Side-chain replacements in a minibinder against a barstar domain protein

The target is a barstar (barnase inhibitor) domain-containing protein from Dactylosporangium. Its site comprises an exposed strand edge, the helix beside it and nearby loops. The binder has 63 residues. All structures and effects described here come from computation, not experiment.

Target sequence: MQPMLGAPRGPGQGQLETTGYGGGMEAPPRGQFVAVELTHDRFQEFVDEVQTAAYVEDADLRVVLGAACTTAARAVEHLCGVLQLPYAASRGWHDMLEAIGDRAASLRQFVVILDATDLLKHEDPDLWHELIGNLHGGPHCMGGGWNTLMLADDPYRWETTPFRTAAGAEQAHARRR

Starting binder: ERLARVILYINPDSSVSVEFTERELFEFVKLWLRLMNGGVPPDEIRRKLAQFMLEAAERRARQ

Initially, the binder's first strand pairs through backbone hydrogen bonds with target Phe33, Ala35 and Glu37. Its first helix lies across target Phe46, Val50, Ala53 and Phe110, and its second meets target Gln32. Each design modifies the template, meaning the best binder so far, beginning with the starting sequence.

1. Computationally, the binder carrying L25F, F26R and G39Q binds far less favorably than the template. In the first helix, Phe25 keeps leucine's contact with target Phe46 and adds Val36, but Arg26 only grazes target Glu49, where phenylalanine rested against both Phe46 and Glu49. Loop position 39 stays marginal. Trading an aromatic ring for a charge beside a hydrophobic patch may be costly, although no replacement is isolated. The template is kept.

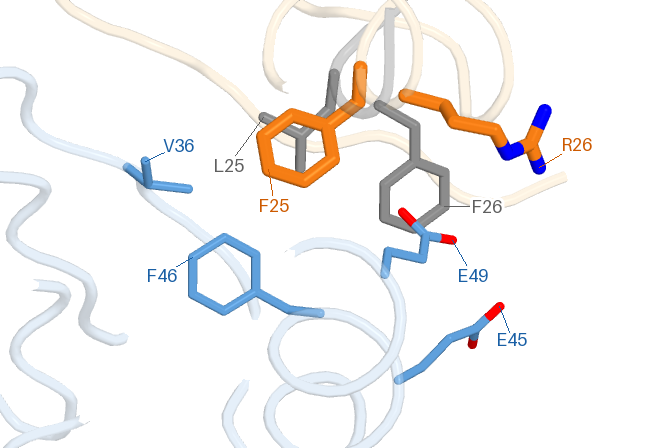
L25F and F26R near target Val36, Glu45, Phe46 and Glu49, with old side chains gray, new ones orange and target residues blue. Dashes in these pictures mark polar contacts in a single prediction; the description keeps to bonds found in a majority of the models.

2. In this model, I10Q, D13R and R46N together appear to leave the binder better at binding the target. Strand position 10 goes from no steady contact to brushing target Pro29 and Gln32. Loop residue Arg13 newly lies against target Arg9 despite their like charges, and Asn46 preserves the second helix's contact with target Gln32. The binder also repositions. These contacts do not clearly explain the gain, and all three replacements pass into the template.

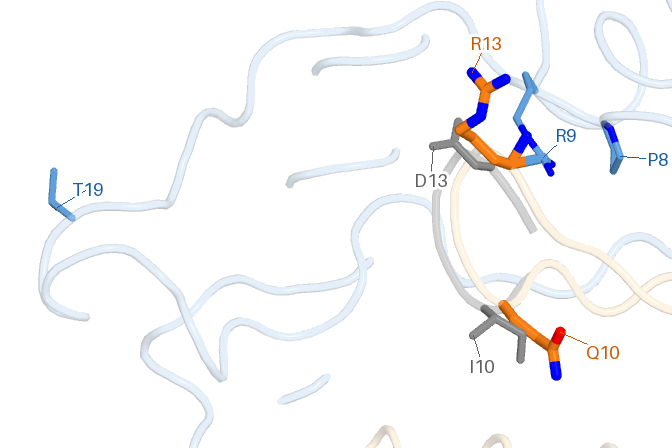
D13R and I10Q with target Pro8, Arg9 and Thr19.

3. The P12Q variant is predicted to be about as good a binder as the template. Proline in this binder loop scarcely reaches target Arg30, and glutamine adds only glancing contacts with target Ala166 and Glu170. The position seems too peripheral for this exchange to matter, and proline stays.

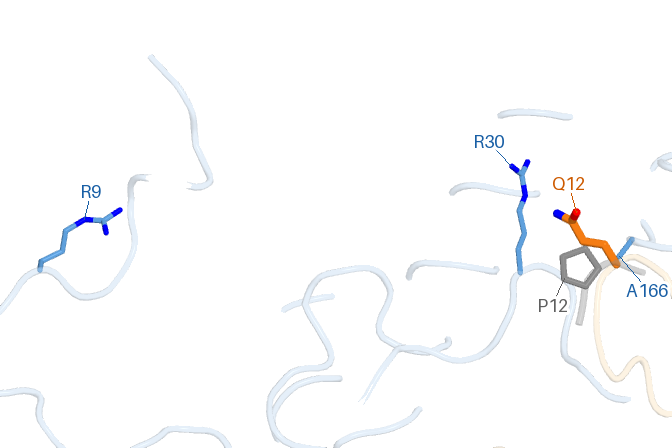
P12Q with target Arg9, Arg30 and Ala166.

4. For V6S, the computed result is a large regression from the template. Valine on the binder's pairing strand sits against target Val36, whereas serine only skims target Val34 and Ala35. Neighboring binder Ile7 also loses its packing against target Ala35 and Glu37. Valine is hydrophobic and favors strand geometry, so a small polar substitute probably weakens both the contact and the strand supporting it. Valine is retained.

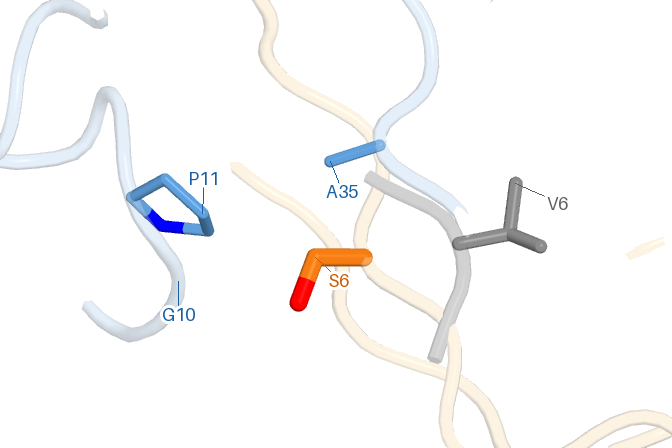
V6S with target Gly10, Pro11 and Ala35, the old binder overlaid on the new pose.

5. Predicted affinity after E22Q stands roughly level with that of the template. Glutamate in the binder's first helix forms a salt bridge with target Arg42 but lies near the like-charged Glu45. Glutamine instead hydrogen-bonds to target Arg42 and Glu49. The new bonds and the relief of repulsion plausibly offset the lost charge pair. The template is unchanged.

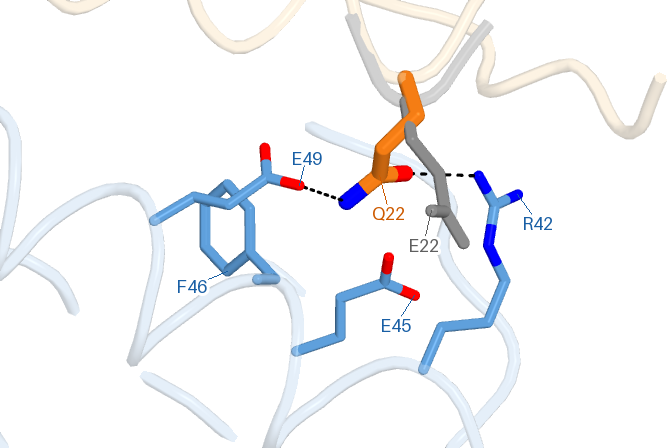
E22Q with target Arg42, Glu45, Phe46 and Glu49.

6. I7T counts as a predicted gain for binding the target. Threonine keeps the backbone hydrogen bond to target Ala35 while giving up isoleucine's packing against Ala35 and Glu37. As the binder resettles, its Asn46 gains a hydrogen bond to target Gln32. Threonine retains the branched shape that suits a strand, and its polarity may be more comfortable near a glutamate, though the benefit could be indirect. This design becomes the template.

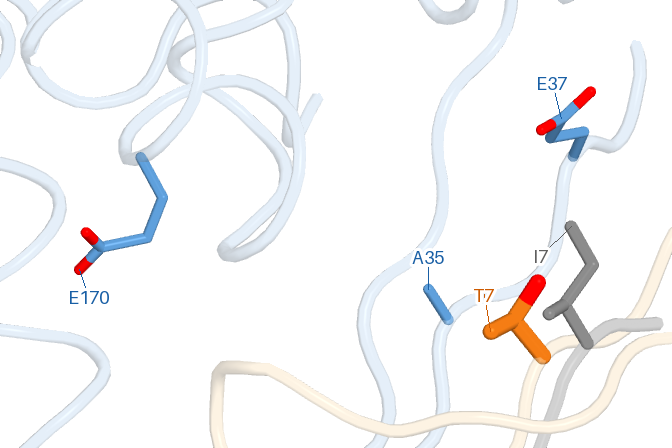
I7T with target Ala35, Glu37 and Glu170.

7. Computationally, the binder carrying L25V binds less favorably than the template. Leucine extends from the first helix to both target Val36 and Phe46, while the shorter valine reaches only Phe46. Leucine probably fits the space between the target's strand and helix better, and it is also the stronger helix former. It remains in place.

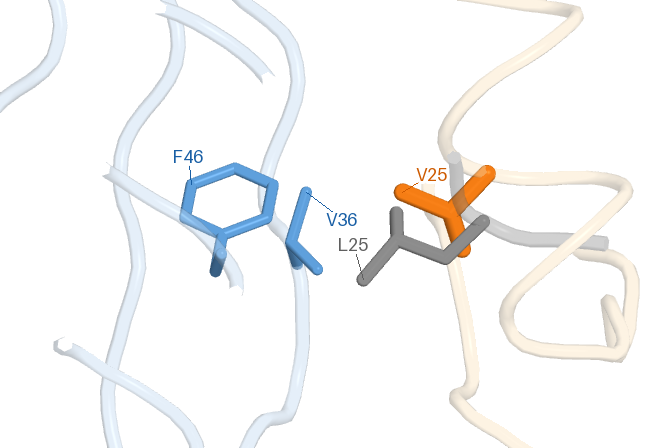
L25V with target Val36 and Phe46.

8. In this model, W32M appears to leave the binder little better or worse at binding the target. The first-helix tryptophan covers target Gln32, Val34, Phe110 and Asn147 through Leu149, and hydrogen-bonds to Asn147. Methionine loses that bond but retains target Val34, Phe110 and Thr148 and adds Met150. Covering the hydrophobic center of this patch seems to suffice. The template keeps tryptophan.

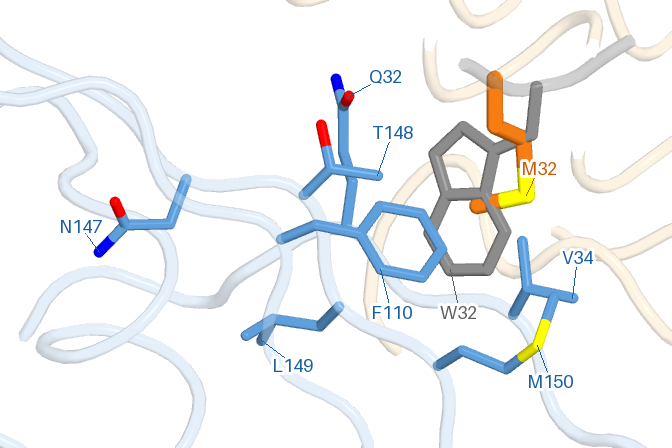
W32M with target Gln32, Val34, Phe110 and Asn147 through Met150.

9. The variant combining P12R, L33F and P42Y is predicted to be a worse binder than the template. Loop position 12 remains peripheral. In the first helix, Phe33 adds target Val50 and Ala59 to leucine's partners, Ala53, Ala54, Glu57 and Phe110. In the second, Tyr42 still touches target Gln32 but lacks proline's backbone hydrogen bond to it and the contact with target Arg30. Binder Asn46 also loses its bond to Gln32. Weaker anchoring there may outweigh the broader packing, but the causes cannot be separated. None is adopted.

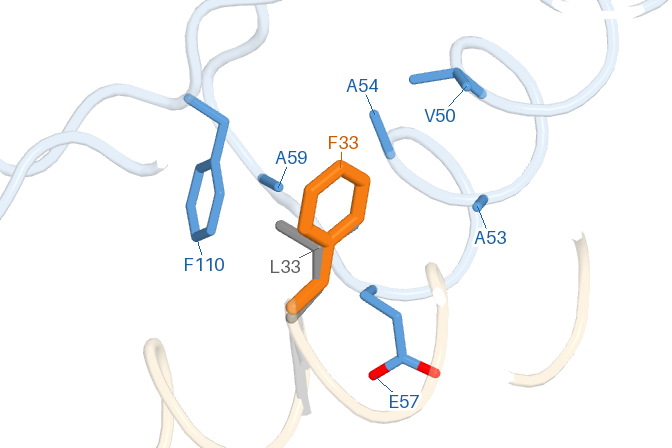
L33F with target Val50, Ala53, Ala54, Glu57, Ala59 and Phe110, the old binder overlaid on the new pose.

10. For L8M, L25F and I45K together, the computed result is a regression from the template. Strand residue Met8 firms up a faint contact with target Val34. Binder Phe25 keeps target Phe46 but exchanges Val36 for Val50 and Met150. In the second helix, Lys45 gives up isoleucine's packing against target Gln32 and hydrogen-bonds to the backbone of target Gly145. Both designs containing L25F fare poorly, hinting that the ring is too bulky, yet neither tests it alone. The template stands.

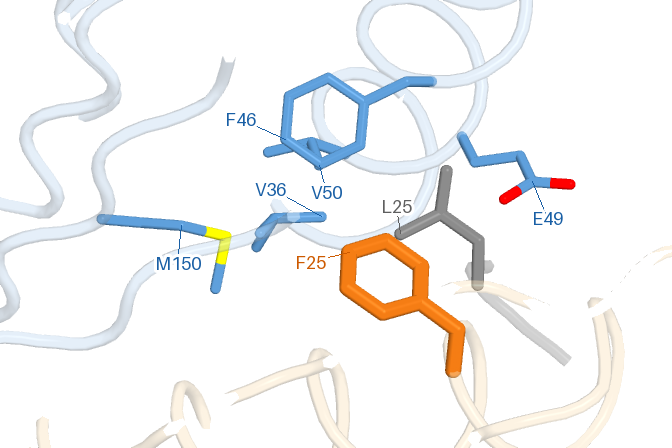
L25F with target Val36, Phe46, Glu49, Val50 and Met150.

11. Predicted affinity after P42I stands below that of the template. Proline, early in the binder's second helix, rests against target Arg30 and makes a backbone hydrogen bond to target Gln32. Isoleucine loses both and meets target His136 instead. Tyrosine loses the same two interactions in design 9, suggesting that the compact, rigid proline positions this backbone for bonding. Proline is retained.

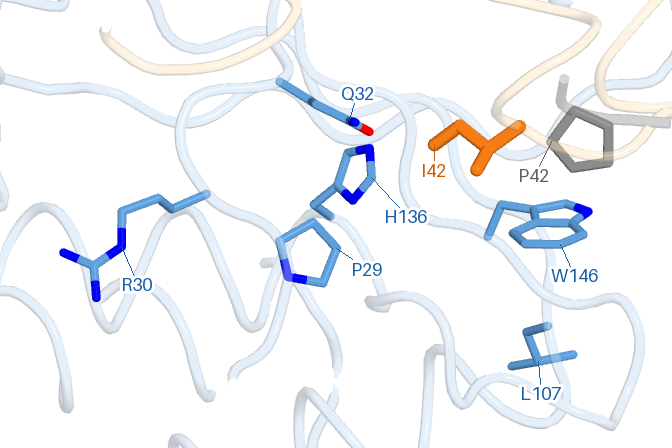
P42I with target Pro29, Arg30, Gln32, Leu107, His136 and Trp146.

12. L8K counts as roughly neutral for predicted binding. Leucine on the binder's strand only brushes target Gln32, Phe33 and Val34. Lysine lies against Val34, presumably through its hydrocarbon stem, while binder Phe28 loses contact with that residue. The exchange appears to balance, and the replacement is not carried forward.

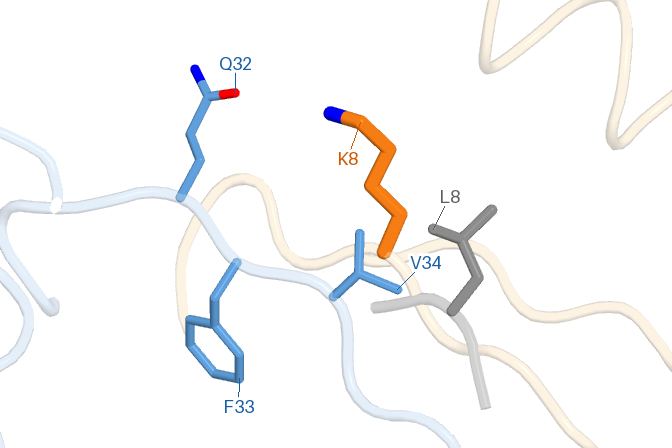
L8K with target Gln32, Phe33 and Val34.

13. Computationally, the binder carrying R5Y binds less favorably than the template. Tyrosine preserves the strand's backbone hydrogen bond and packing with target Glu37, but it cannot reproduce arginine's salt bridge to target Glu159. That missing charge pair is the likeliest cause, and arginine stays.

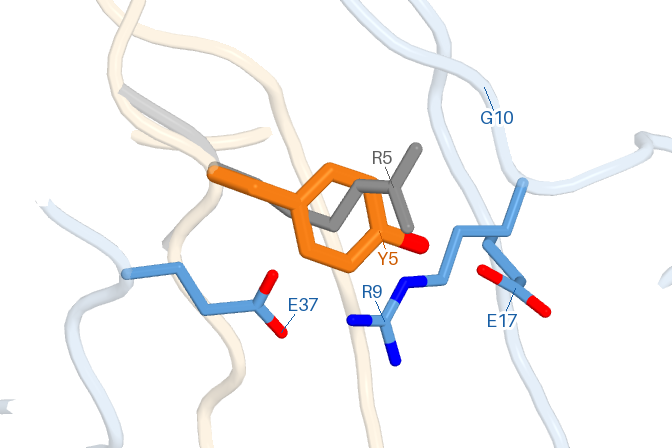
R5Y with target Arg9, Gly10, Glu17 and Glu37, the old binder overlaid on the new pose.

14. In this model, F26I appears to leave binding to the target about where it was. Phenylalanine in the template's first helix lies against target Glu49 and Ala53, and isoleucine against Phe46 and Glu49. An aromatic ring therefore seems dispensable if a nonpolar group still meets the target's helix, which the arginine in design 1 hardly does. The template is unchanged.

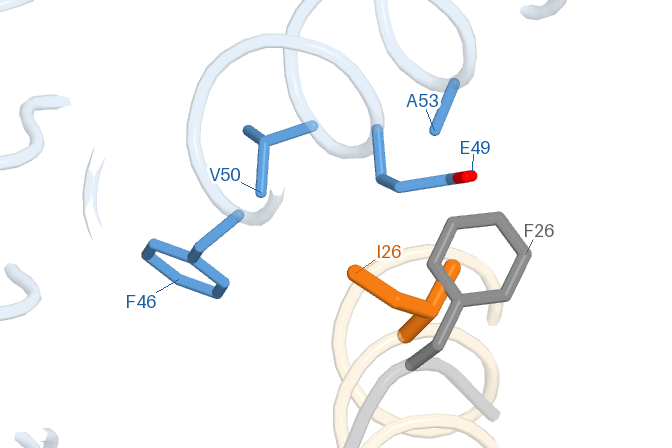
F26I with target Phe46, Glu49, Val50 and Ala53.

15. The variant combining R5K, Y9F and M36Q is predicted to be a worse binder than the template. On the binder's strand, Lys5 stays paired with target Glu37 but misses the Glu159 salt bridge despite its positive charge. Phe9 keeps tyrosine's contacts with target Phe33 and adds Ala35. In the first helix, Gln36 trades methionine's packing against target Arg108, Phe110 and Asn147 for hydrogen bonds to Arg108, Trp146 and Thr148. The lost bridge echoes design 13, but reduced hydrophobic contact could also contribute. All three are set aside.

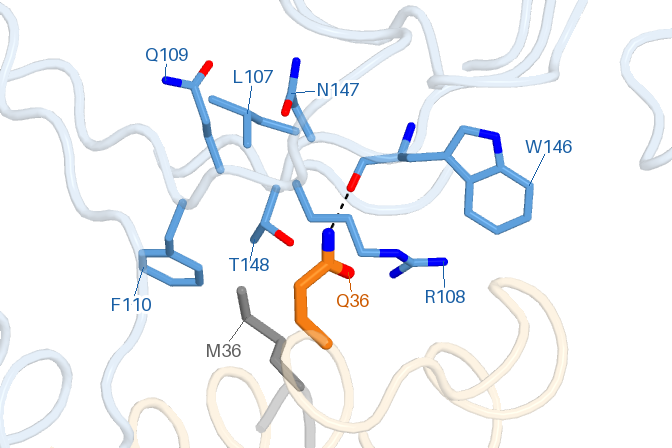
M36Q with target Leu107 through Phe110 and Trp146 through Thr148.

16. For T7I, Y9L and R34Y together, the computed result is a large regression from the template. Binder Ile7 regains packing against target Ala35, Leu9 retains tyrosine's pairing and packing with target Phe33, and first-helix Tyr34 meets target Glu57 as arginine does. Reversing the favorable replacement of design 6 probably contributes, as may removing a positive charge beside Glu57, but the largely preserved contacts do not explain the size of the drop. The template is kept.

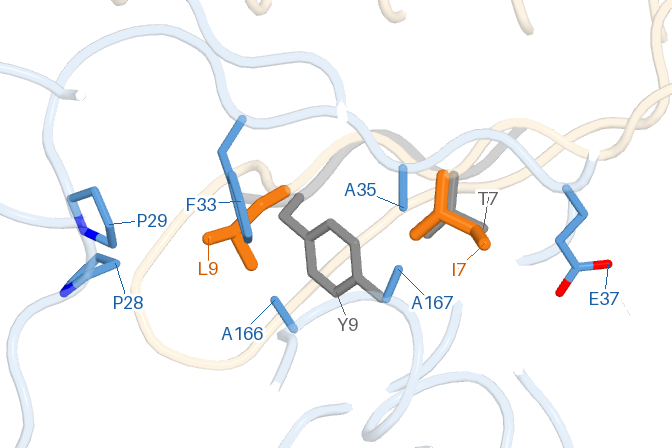
Y9L and T7I with target Pro28, Pro29, Phe33, Ala35, Glu37, Ala166 and Ala167, the old binder overlaid on the new pose.

The best binder overall is design 6, which carries I7T, I10Q, D13R and R46N. It is predicted to bind better than the starting sequence, with a confidently modelled interface.

Final binder: ERLARVTLYQNPRSSVSVEFTERELFEFVKLWLRLMNGGVPPDEINRKLAQFMLEAAERRARQ

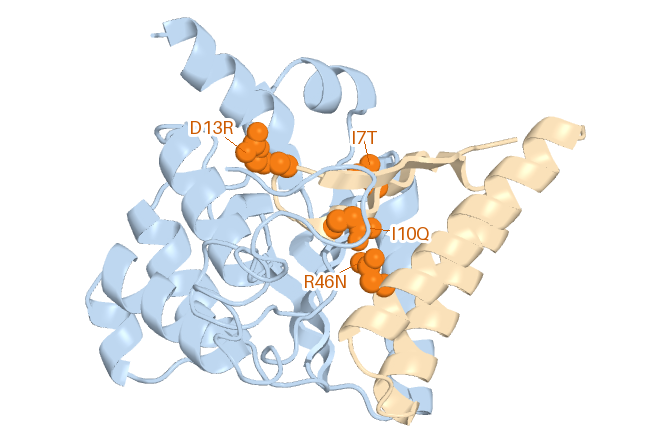
The final complex, with the target pale blue, the binder pale orange and side chains that differ from the start shown as orange spheres.

The predictions favor a binder that pairs a strand with target Phe33, Ala35 and Glu37. That strand does best with arginine at position 5 reaching target Glu159, hydrophobic valine at 6 against target Val36, and threonine rather than isoleucine at 7. In the first helix, the predictions favor leucine at 25, spanning target Val36 and Phe46, with sizeable nonpolar side chains at 26 (phenylalanine or isoleucine) and 32 (tryptophan or methionine). Binder Val29, Leu33 and Met36 complete the cover around target Phe110, though none is tested alone. In the second helix, proline is preferred at 42, bonding through its backbone to target Gln32. Binder positions 8, 12 and 22 tolerate the polar replacements tested singly.

The changes to avoid, by these predictions, are serine at binder position 6, a shorter side chain at 25, and replacements that forfeit the salt bridge at 5 or the backbone bond at 42. Added contacts alone are an unreliable guide, since several designs gain them and still lose predicted affinity.